Side-chain replacements in a minibinder against an ArsR family regulator

The target is a bacterial ArsR family transcriptional regulator.

Target sequence: METYQTAFAALGDPTRREIFTLLVARPRAVGEIAAELPVSRPAVSQHLKVLKEARLVRVEAEGTRRRYSVDHVGVAAMRDYLDDVWGQALANFAAVVEET

Starting binder sequence: SPTLKEYLRFLLSLGPEKIREFEDVFKKESAKEGPEMAKNFGQMSSIEEILEFLLDILDPDDEEKAAIIRELIRKARQ

Predicted complex (target, then binder):
Amino acid sequence: METYQTAFAALGDPTRREIFTLLVARPRAVGEIAAELPVSRPAVSQHLKVLKEARLVRVEAEGTRRRYSVDHVGVAAMRDYLDDVWGQALANFAAVVEET
Amino acid sequence: SPTLKEYLRFLLSLGPEKIREFEDVFKKESAKEGPEMAKNFGQMSSIEEILEFLLDILDPDDEEKAAIIRELIRKARQ
Repeated sequence: METYQTAFAALGDPTRREIFTLLVARPRAVGEIAAELPVSRPAVSQHLKVLKEARLVRVEAEGTRRRYSVDHVGVAAMRDYLDDVWGQALANFAAVVEET
Repeated sequence: SPTLKEYLRFLLSLGPEKIREFEDVFKKESAKEGPEMAKNFGQMSSIEEILEFLLDILDPDDEEKAAIIRELIRKARQ
């Protein structure tokens, strides 16, 4: 699969979208994410693994803790896809609007 | 080809009824890219969910695009 397809697939799960939204707002450790969502720490860690494999999040050491943040590779791939392909959607919609 | 920003600005100019009608167009066009795209956007239940998702993946340095999307969400709720 292309990078954008993998990134969009990883965000097909509503819980992974919520985790991603929290990380868009600011970097967080696993415990911070688990405190804000009705999801256990092991489940959060598993979701973060999927997001990391999709290049949507990255992890950095911060002392003895790990902090997760947005990875721009997967985000940029999704953004580039939307920028590149929505011209056709716009053209089709404009044609429909103008028929009326 | 129009950029995403130009596309969103055009959609904003059309008003709430047309913004809501675009949901079906968006899902149809996204489905052409394959079953993963069809699944992802087909599970979003409204244009508001689609727009909130787009807001999350925006370039944080493009304040104009973010403002356009926030206004689209506001209008879609009318």

Every complex described here is a computed model, and every binding outcome is a prediction, not a measurement.

1. F26K replaces a phenylalanine in binder helix 2 that rests against target Trp86. Predicted binding is weaker, and the starting design remains the running best. The variant cannot be placed reliably, but a charged amine is probably a poor substitute for a nonpolar ring here.

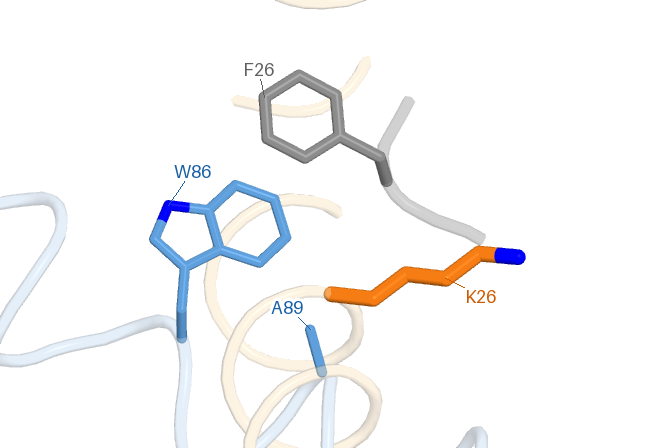
F26K overlaid on the earlier design's pose, with the old side chain gray, the new one orange, and target Trp86 and Ala89 blue. Each close-up shows one of several predicted models, with close polar atoms joined by dashes; the text follows the consensus of the predictions, so the two can differ.

2. I57F alters a helix 4 isoleucine that touches target Phe20, Met78 and Leu82. Computed binding goes up sharply, and this becomes the running best. The phenylalanine keeps those partners, adds target Leu11 and Arg79, and forms a backbone hydrogen bond to Arg79. Its ring seems to fill a largely hydrophobic pocket that isoleucine leaves partly empty.

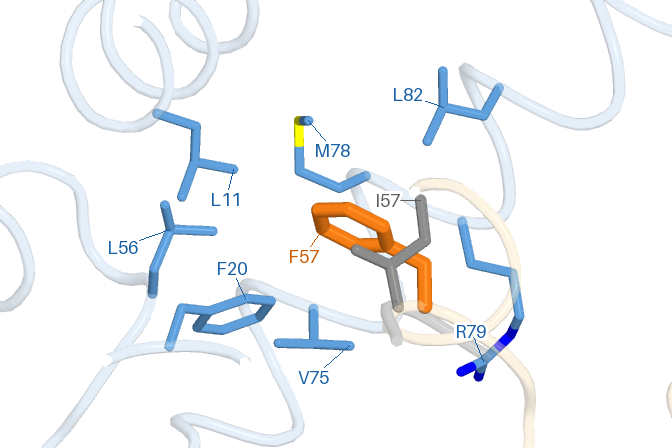
I57F among target Leu11, Phe20, Met78, Arg79 and Leu82.

3. F26Y+E29R+E33I changes one face of helix 2. Binder Phe26 touches target Val85 and Trp86, Glu29 hydrogen-bonds to target Asn92, and Glu33 to target Tyr81. By the model, the variant is far less likely to bind, and it is dropped. No dependable pose emerges, and the loss cannot be assigned to one replacement.

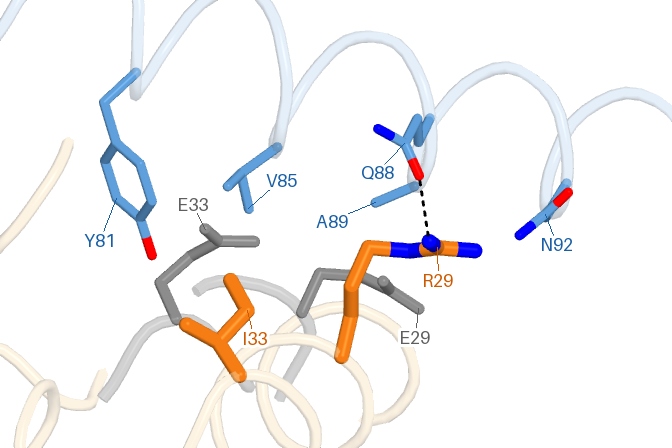
E33I and E29R near target Tyr81, Val85, Ala89 and Asn92.

4. E33I alone removes the glutamate that touches target Tyr81 and Val85, with hydrogen bonds to Tyr81 and, through backbone, to target Gln5. The replacement is expected to reduce affinity and is not kept. Isoleucine retains only a nonpolar contact with Tyr81, so a short, branched side chain may cover too little of this surface.

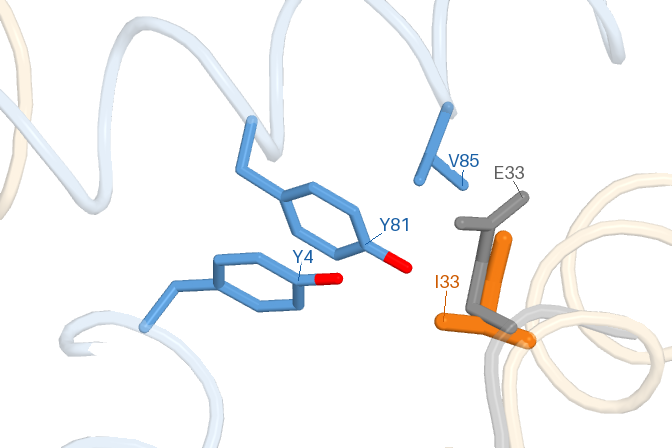
E33I with target Tyr4, Tyr81 and Val85.

5. L14Y replaces a helix 1 leucine lying against target Val97. Computed binding goes down, so leucine stays. Tyrosine still meets Val97, and the contacts offer no clear explanation for the loss.

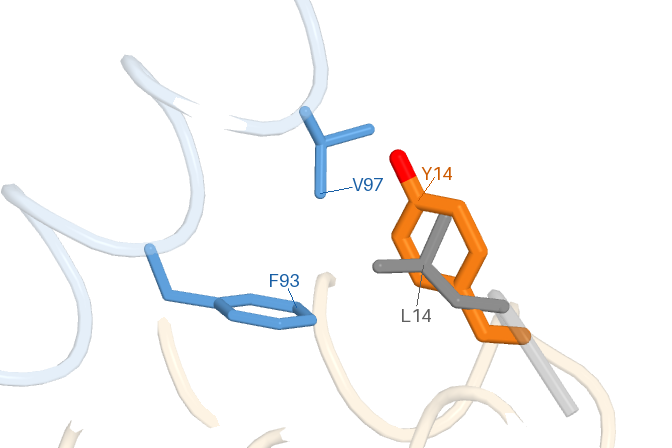
L14Y beside target Phe93 and Val97.

6. V25M+I47T+F57I spans helices 2 and 4. Binder Val25 touches target Phe93, Ile47 grazes target Trp86, and Phe57 occupies the pocket around target Met78. Predicted binding is much weaker, and the running best stands. Met25 spreads onto target Trp86, Ala89 and Leu90, Thr47 makes no lasting contact, and Ile57 keeps only Met78 and the backbone bond to target Arg79. Given step 2, losing the ring is a likely contributor.

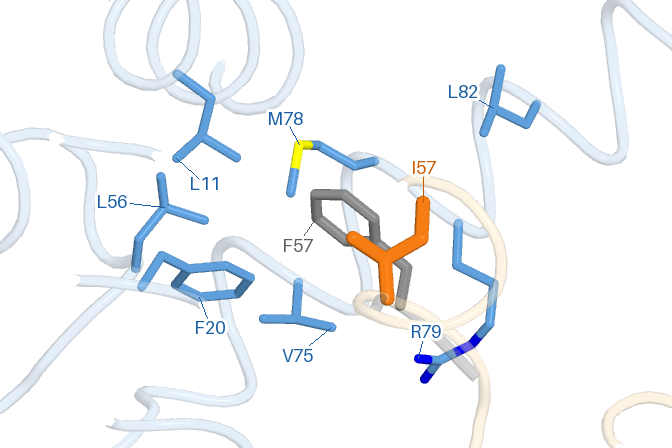
F57I among target Leu11, Phe20, Met78, Arg79 and Leu82.

7. N40F+L54K+D56L alters helices 3 and 4. Binder Asn40 hydrogen-bonds to the backbone of target Phe8, Leu54 touches target Leu82 and Trp86, and Asp56 lies on target Phe20, Thr21 and Val24, hydrogen-bonding to Thr21. The combination is expected to enhance affinity and becomes the running best. Phe40 covers target Phe8, Leu11, Gly12 and Arg17, Lys54 stays against Trp86 while forming a salt bridge with target Asp83, and Leu56 keeps the aspartate's neighbors. Better nonpolar matching and the new charge pair may both help, but their shares are not separated.

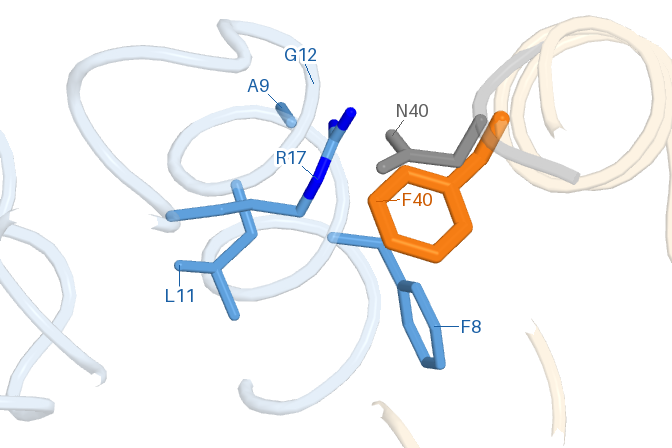
N40F with target Phe8, Leu11, Gly12 and Arg17.

8. E21D shortens a helix 2 glutamate that only brushes target Phe93. Predicted binding is about the same, and the replacement is not adopted. Aspartate contacts Phe93, but a carboxylate probably gains little from an aromatic neighbor.

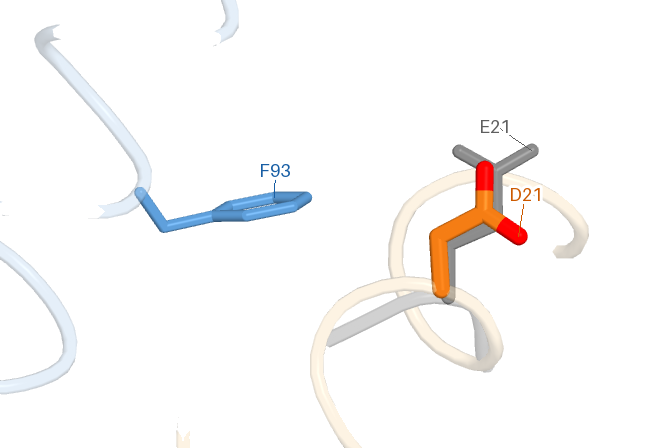
E21D beside target Phe93.

9. Q43H replaces a helix 3 glutamine that hydrogen-bonds to the backbone of target Gly12. Computed binding hardly moves, and glutamine stays. Histidine finds no consistent partner, which suggests that the bond is worth little, perhaps because water can replace it.

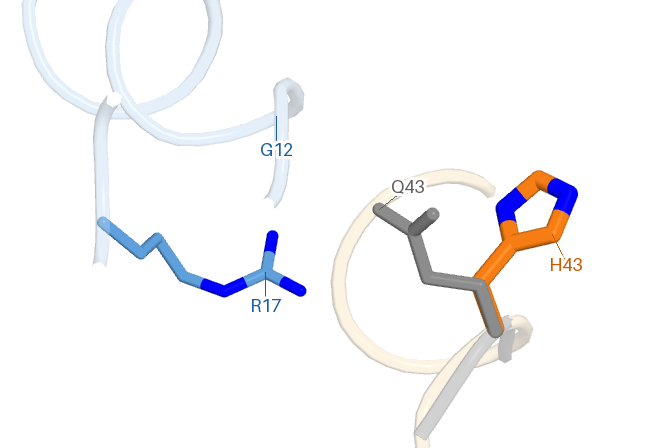
Q43H near target Gly12 and Arg17.

10. F26L exchanges the ring lying on target Val85 and Trp86 for an aliphatic side chain. By the model, the variant is about as likely to bind, and the running best is unchanged. Leucine touches target Trp86 and Ala89, so hydrophobic bulk appears sufficient without aromaticity.

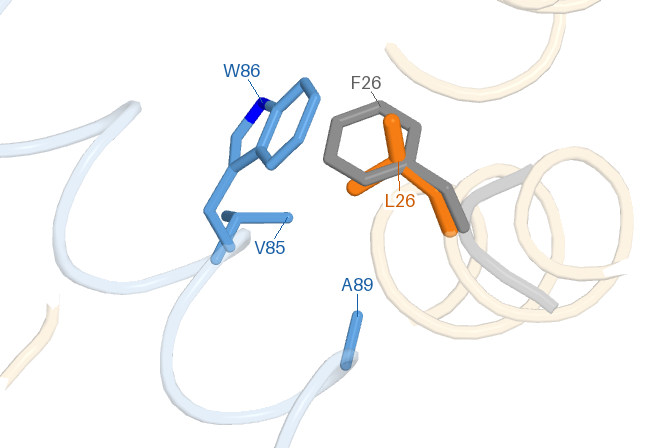
F26L with target Val85, Trp86 and Ala89.

11. L58V trims a leucine in the loop after binder helix 4, in marginal contact with target Arg79. Predicted binding is stronger, and valine joins the running best. It too only skims Arg79, while binder Phe57 loses touch with target Leu11. These contacts do not explain the gain, though an effect on loop shape is possible.

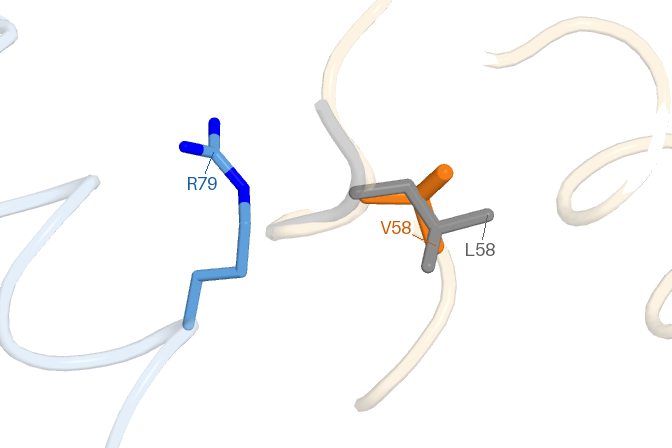
L58V near target Arg79.

12. E33Y+F40K+I50W involves helices 2, 3 and 4. Binder Glu33 meets target Tyr81 and Val85, Phe40 covers target Phe8, Leu11 and Gly12, and Ile50 touches target Trp86. Computed binding goes down, and the set is discarded. Tyr33 keeps both neighbors and hydrogen-bonds to target Asp84, but Lys40 and Trp50 make only glancing contacts. Looser hydrophobic packing at either position could account for the loss.

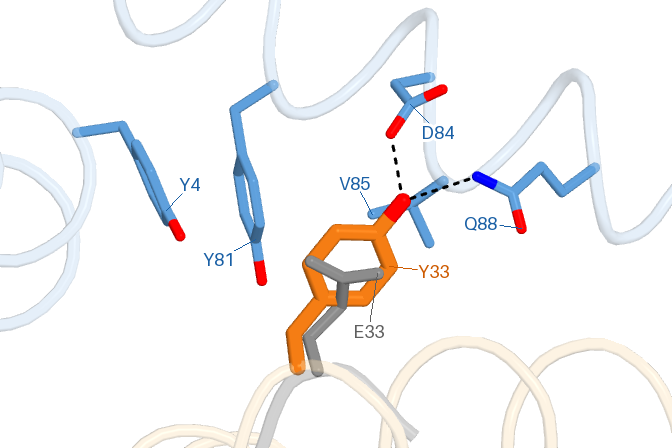
E33Y with target Tyr81, Asp84 and Val85.

13. E33F replaces the glutamate that hydrogen-bonds to target Tyr81 and touches Val85. Expected affinity is essentially unchanged, and glutamate is retained. The ring lies along target Tyr81, Asp84, Val85 and Gln88. This broader coverage, which isoleucine lacks in step 4, may offset the missing hydrogen bond.

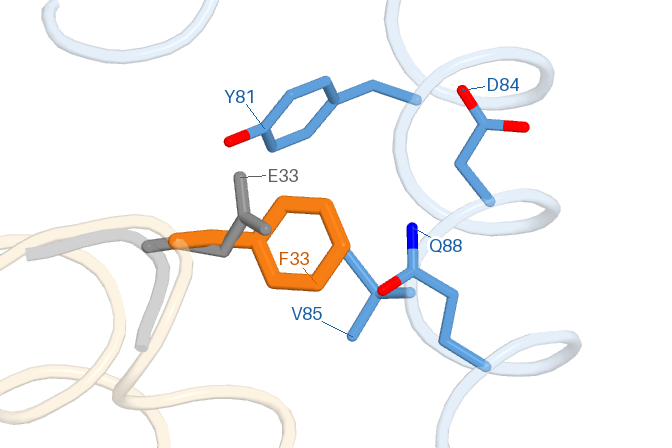
E33F with target Tyr81, Asp84, Val85 and Gln88.

14. F26S puts a small polar residue in place of the ring against target Val85 and Trp86. The model makes this variant less likely to bind, so phenylalanine stays. Serine hydrogen-bonds to Trp86, but that apparently cannot repay the lost nonpolar contact, in line with the lysine and leucine variants.

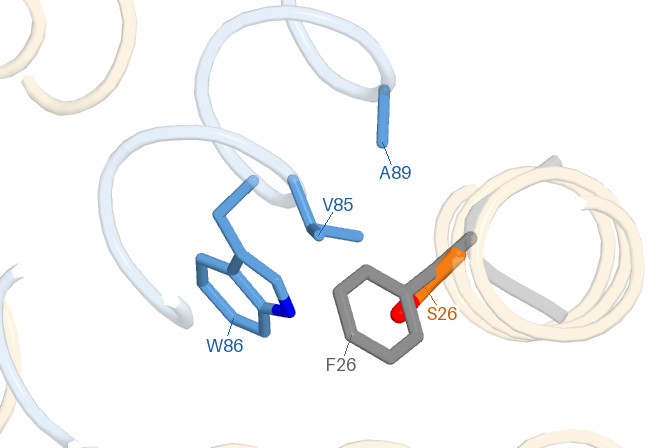
F26S with target Val85, Trp86 and Ala89.

15. E29W replaces the helix 2 glutamate that touches target Ala89 and hydrogen-bonds to Asn92. Computed binding holds level, leaving the running best in place. Tryptophan lies across target Gln88, Ala89 and Asn92, probably trading a polar bond for packing of similar worth.

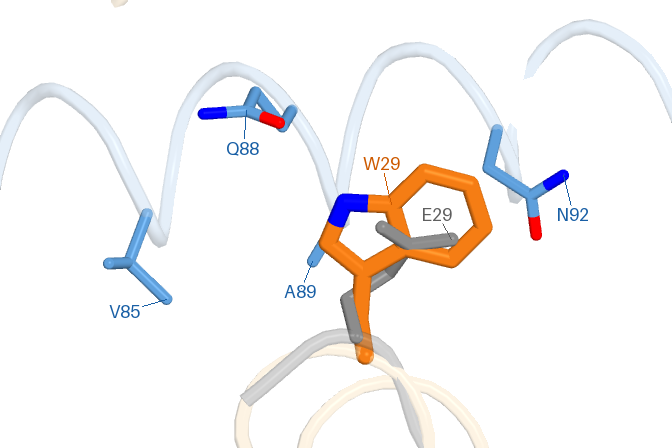
E29W with target Gln88, Ala89 and Asn92.

16. F40W enlarges the helix 3 ring that covers target Phe8, Leu11 and Gly12. Predicted binding is much the same, and phenylalanine is kept. Tryptophan gives up Gly12 but hydrogen-bonds to the backbone of Phe8, so either aromatic seems to suit this patch.

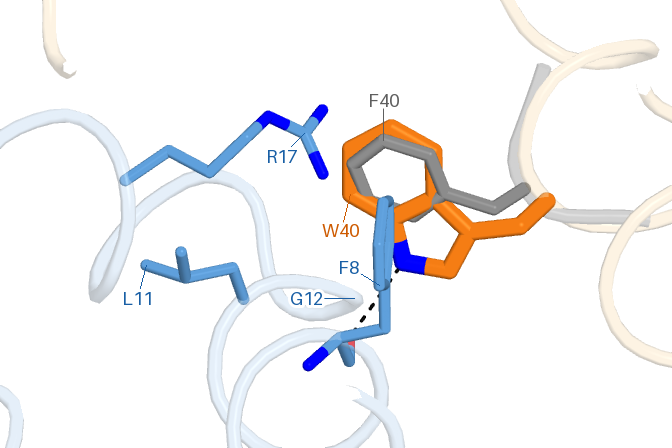
F40W with target Phe8, Leu11, Gly12 and Arg17.

17. F57Y adds a hydroxyl to the ring seated among target Phe20, Val75, Met78, Arg79 and Leu82. The replacement is expected to reduce affinity greatly and is rejected. Tyrosine keeps most contacts, including the backbone bond, and packs against target Leu11 instead of Arg79. So small a shift hardly explains the loss, and the likely cost is burying a hydroxyl with no partner.

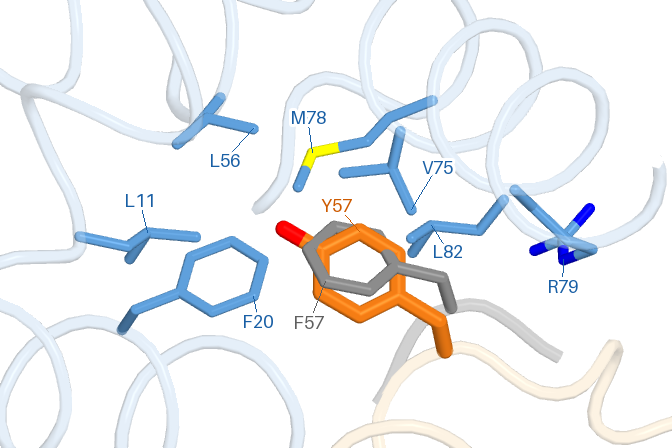
F57Y among target Leu11, Phe20, Val75, Met78, Arg79 and Leu82.

18. E21Y places a ring where the helix 2 glutamate grazes target Phe93. Computed binding shows no real change, and glutamate stays. Tyrosine rests against Phe93, as aspartate does in step 8, suggesting a peripheral position where contact matters little.

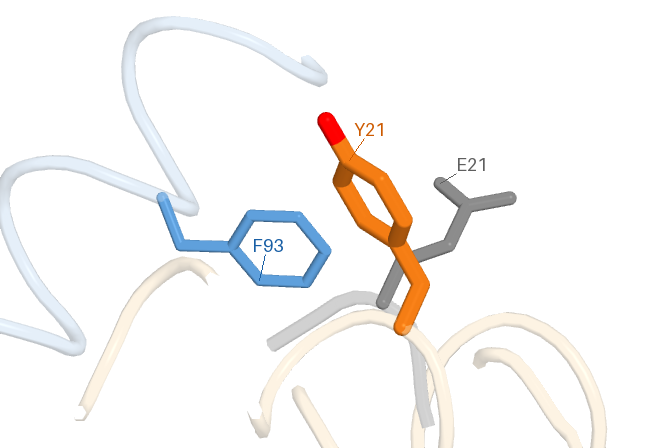
E21Y beside target Phe93.

The best design overall carries N40F+L54K+D56L+I57F+L58V. Its predicted binding is far stronger than that of the start, and its interface is modelled with confidence.

Final binder sequence: SPTLKEYLRFLLSLGPEKIREFEDVFKKESAKEGPEMAKFFGQMSSIEEILEFKLLFVDPDDEEKAAIIRELIRKARQ

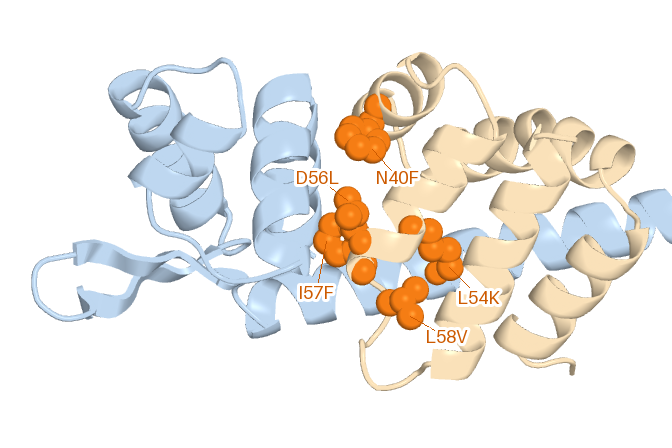
The final complex, with the target pale blue, the binder pale orange, and side chains that differ from the start as orange spheres.

The predictions favor, above all, phenylalanine at binder position 57, in the pocket formed by target Phe20, Val75, Met78 and Leu82. They also favor a sizeable hydrophobic residue, phenylalanine or leucine, at position 26 against target Trp86. Phenylalanine at 40 over target Phe8, lysine at 54 beside target Asp83 and leucine at 56 on target Phe20 are favored as a group, with tryptophan equally acceptable at 40. Valine is preferred to leucine at 58, and leucine to tyrosine at 14, for reasons that remain unclear.

Binder position 33 accepts glutamate or phenylalanine against target Tyr81, while positions 21, 29 and 43 tolerate the replacements tried singly. The models disfavor isoleucine at 33, lysine or serine at 26 and, most strongly, isoleucine or tyrosine at 57.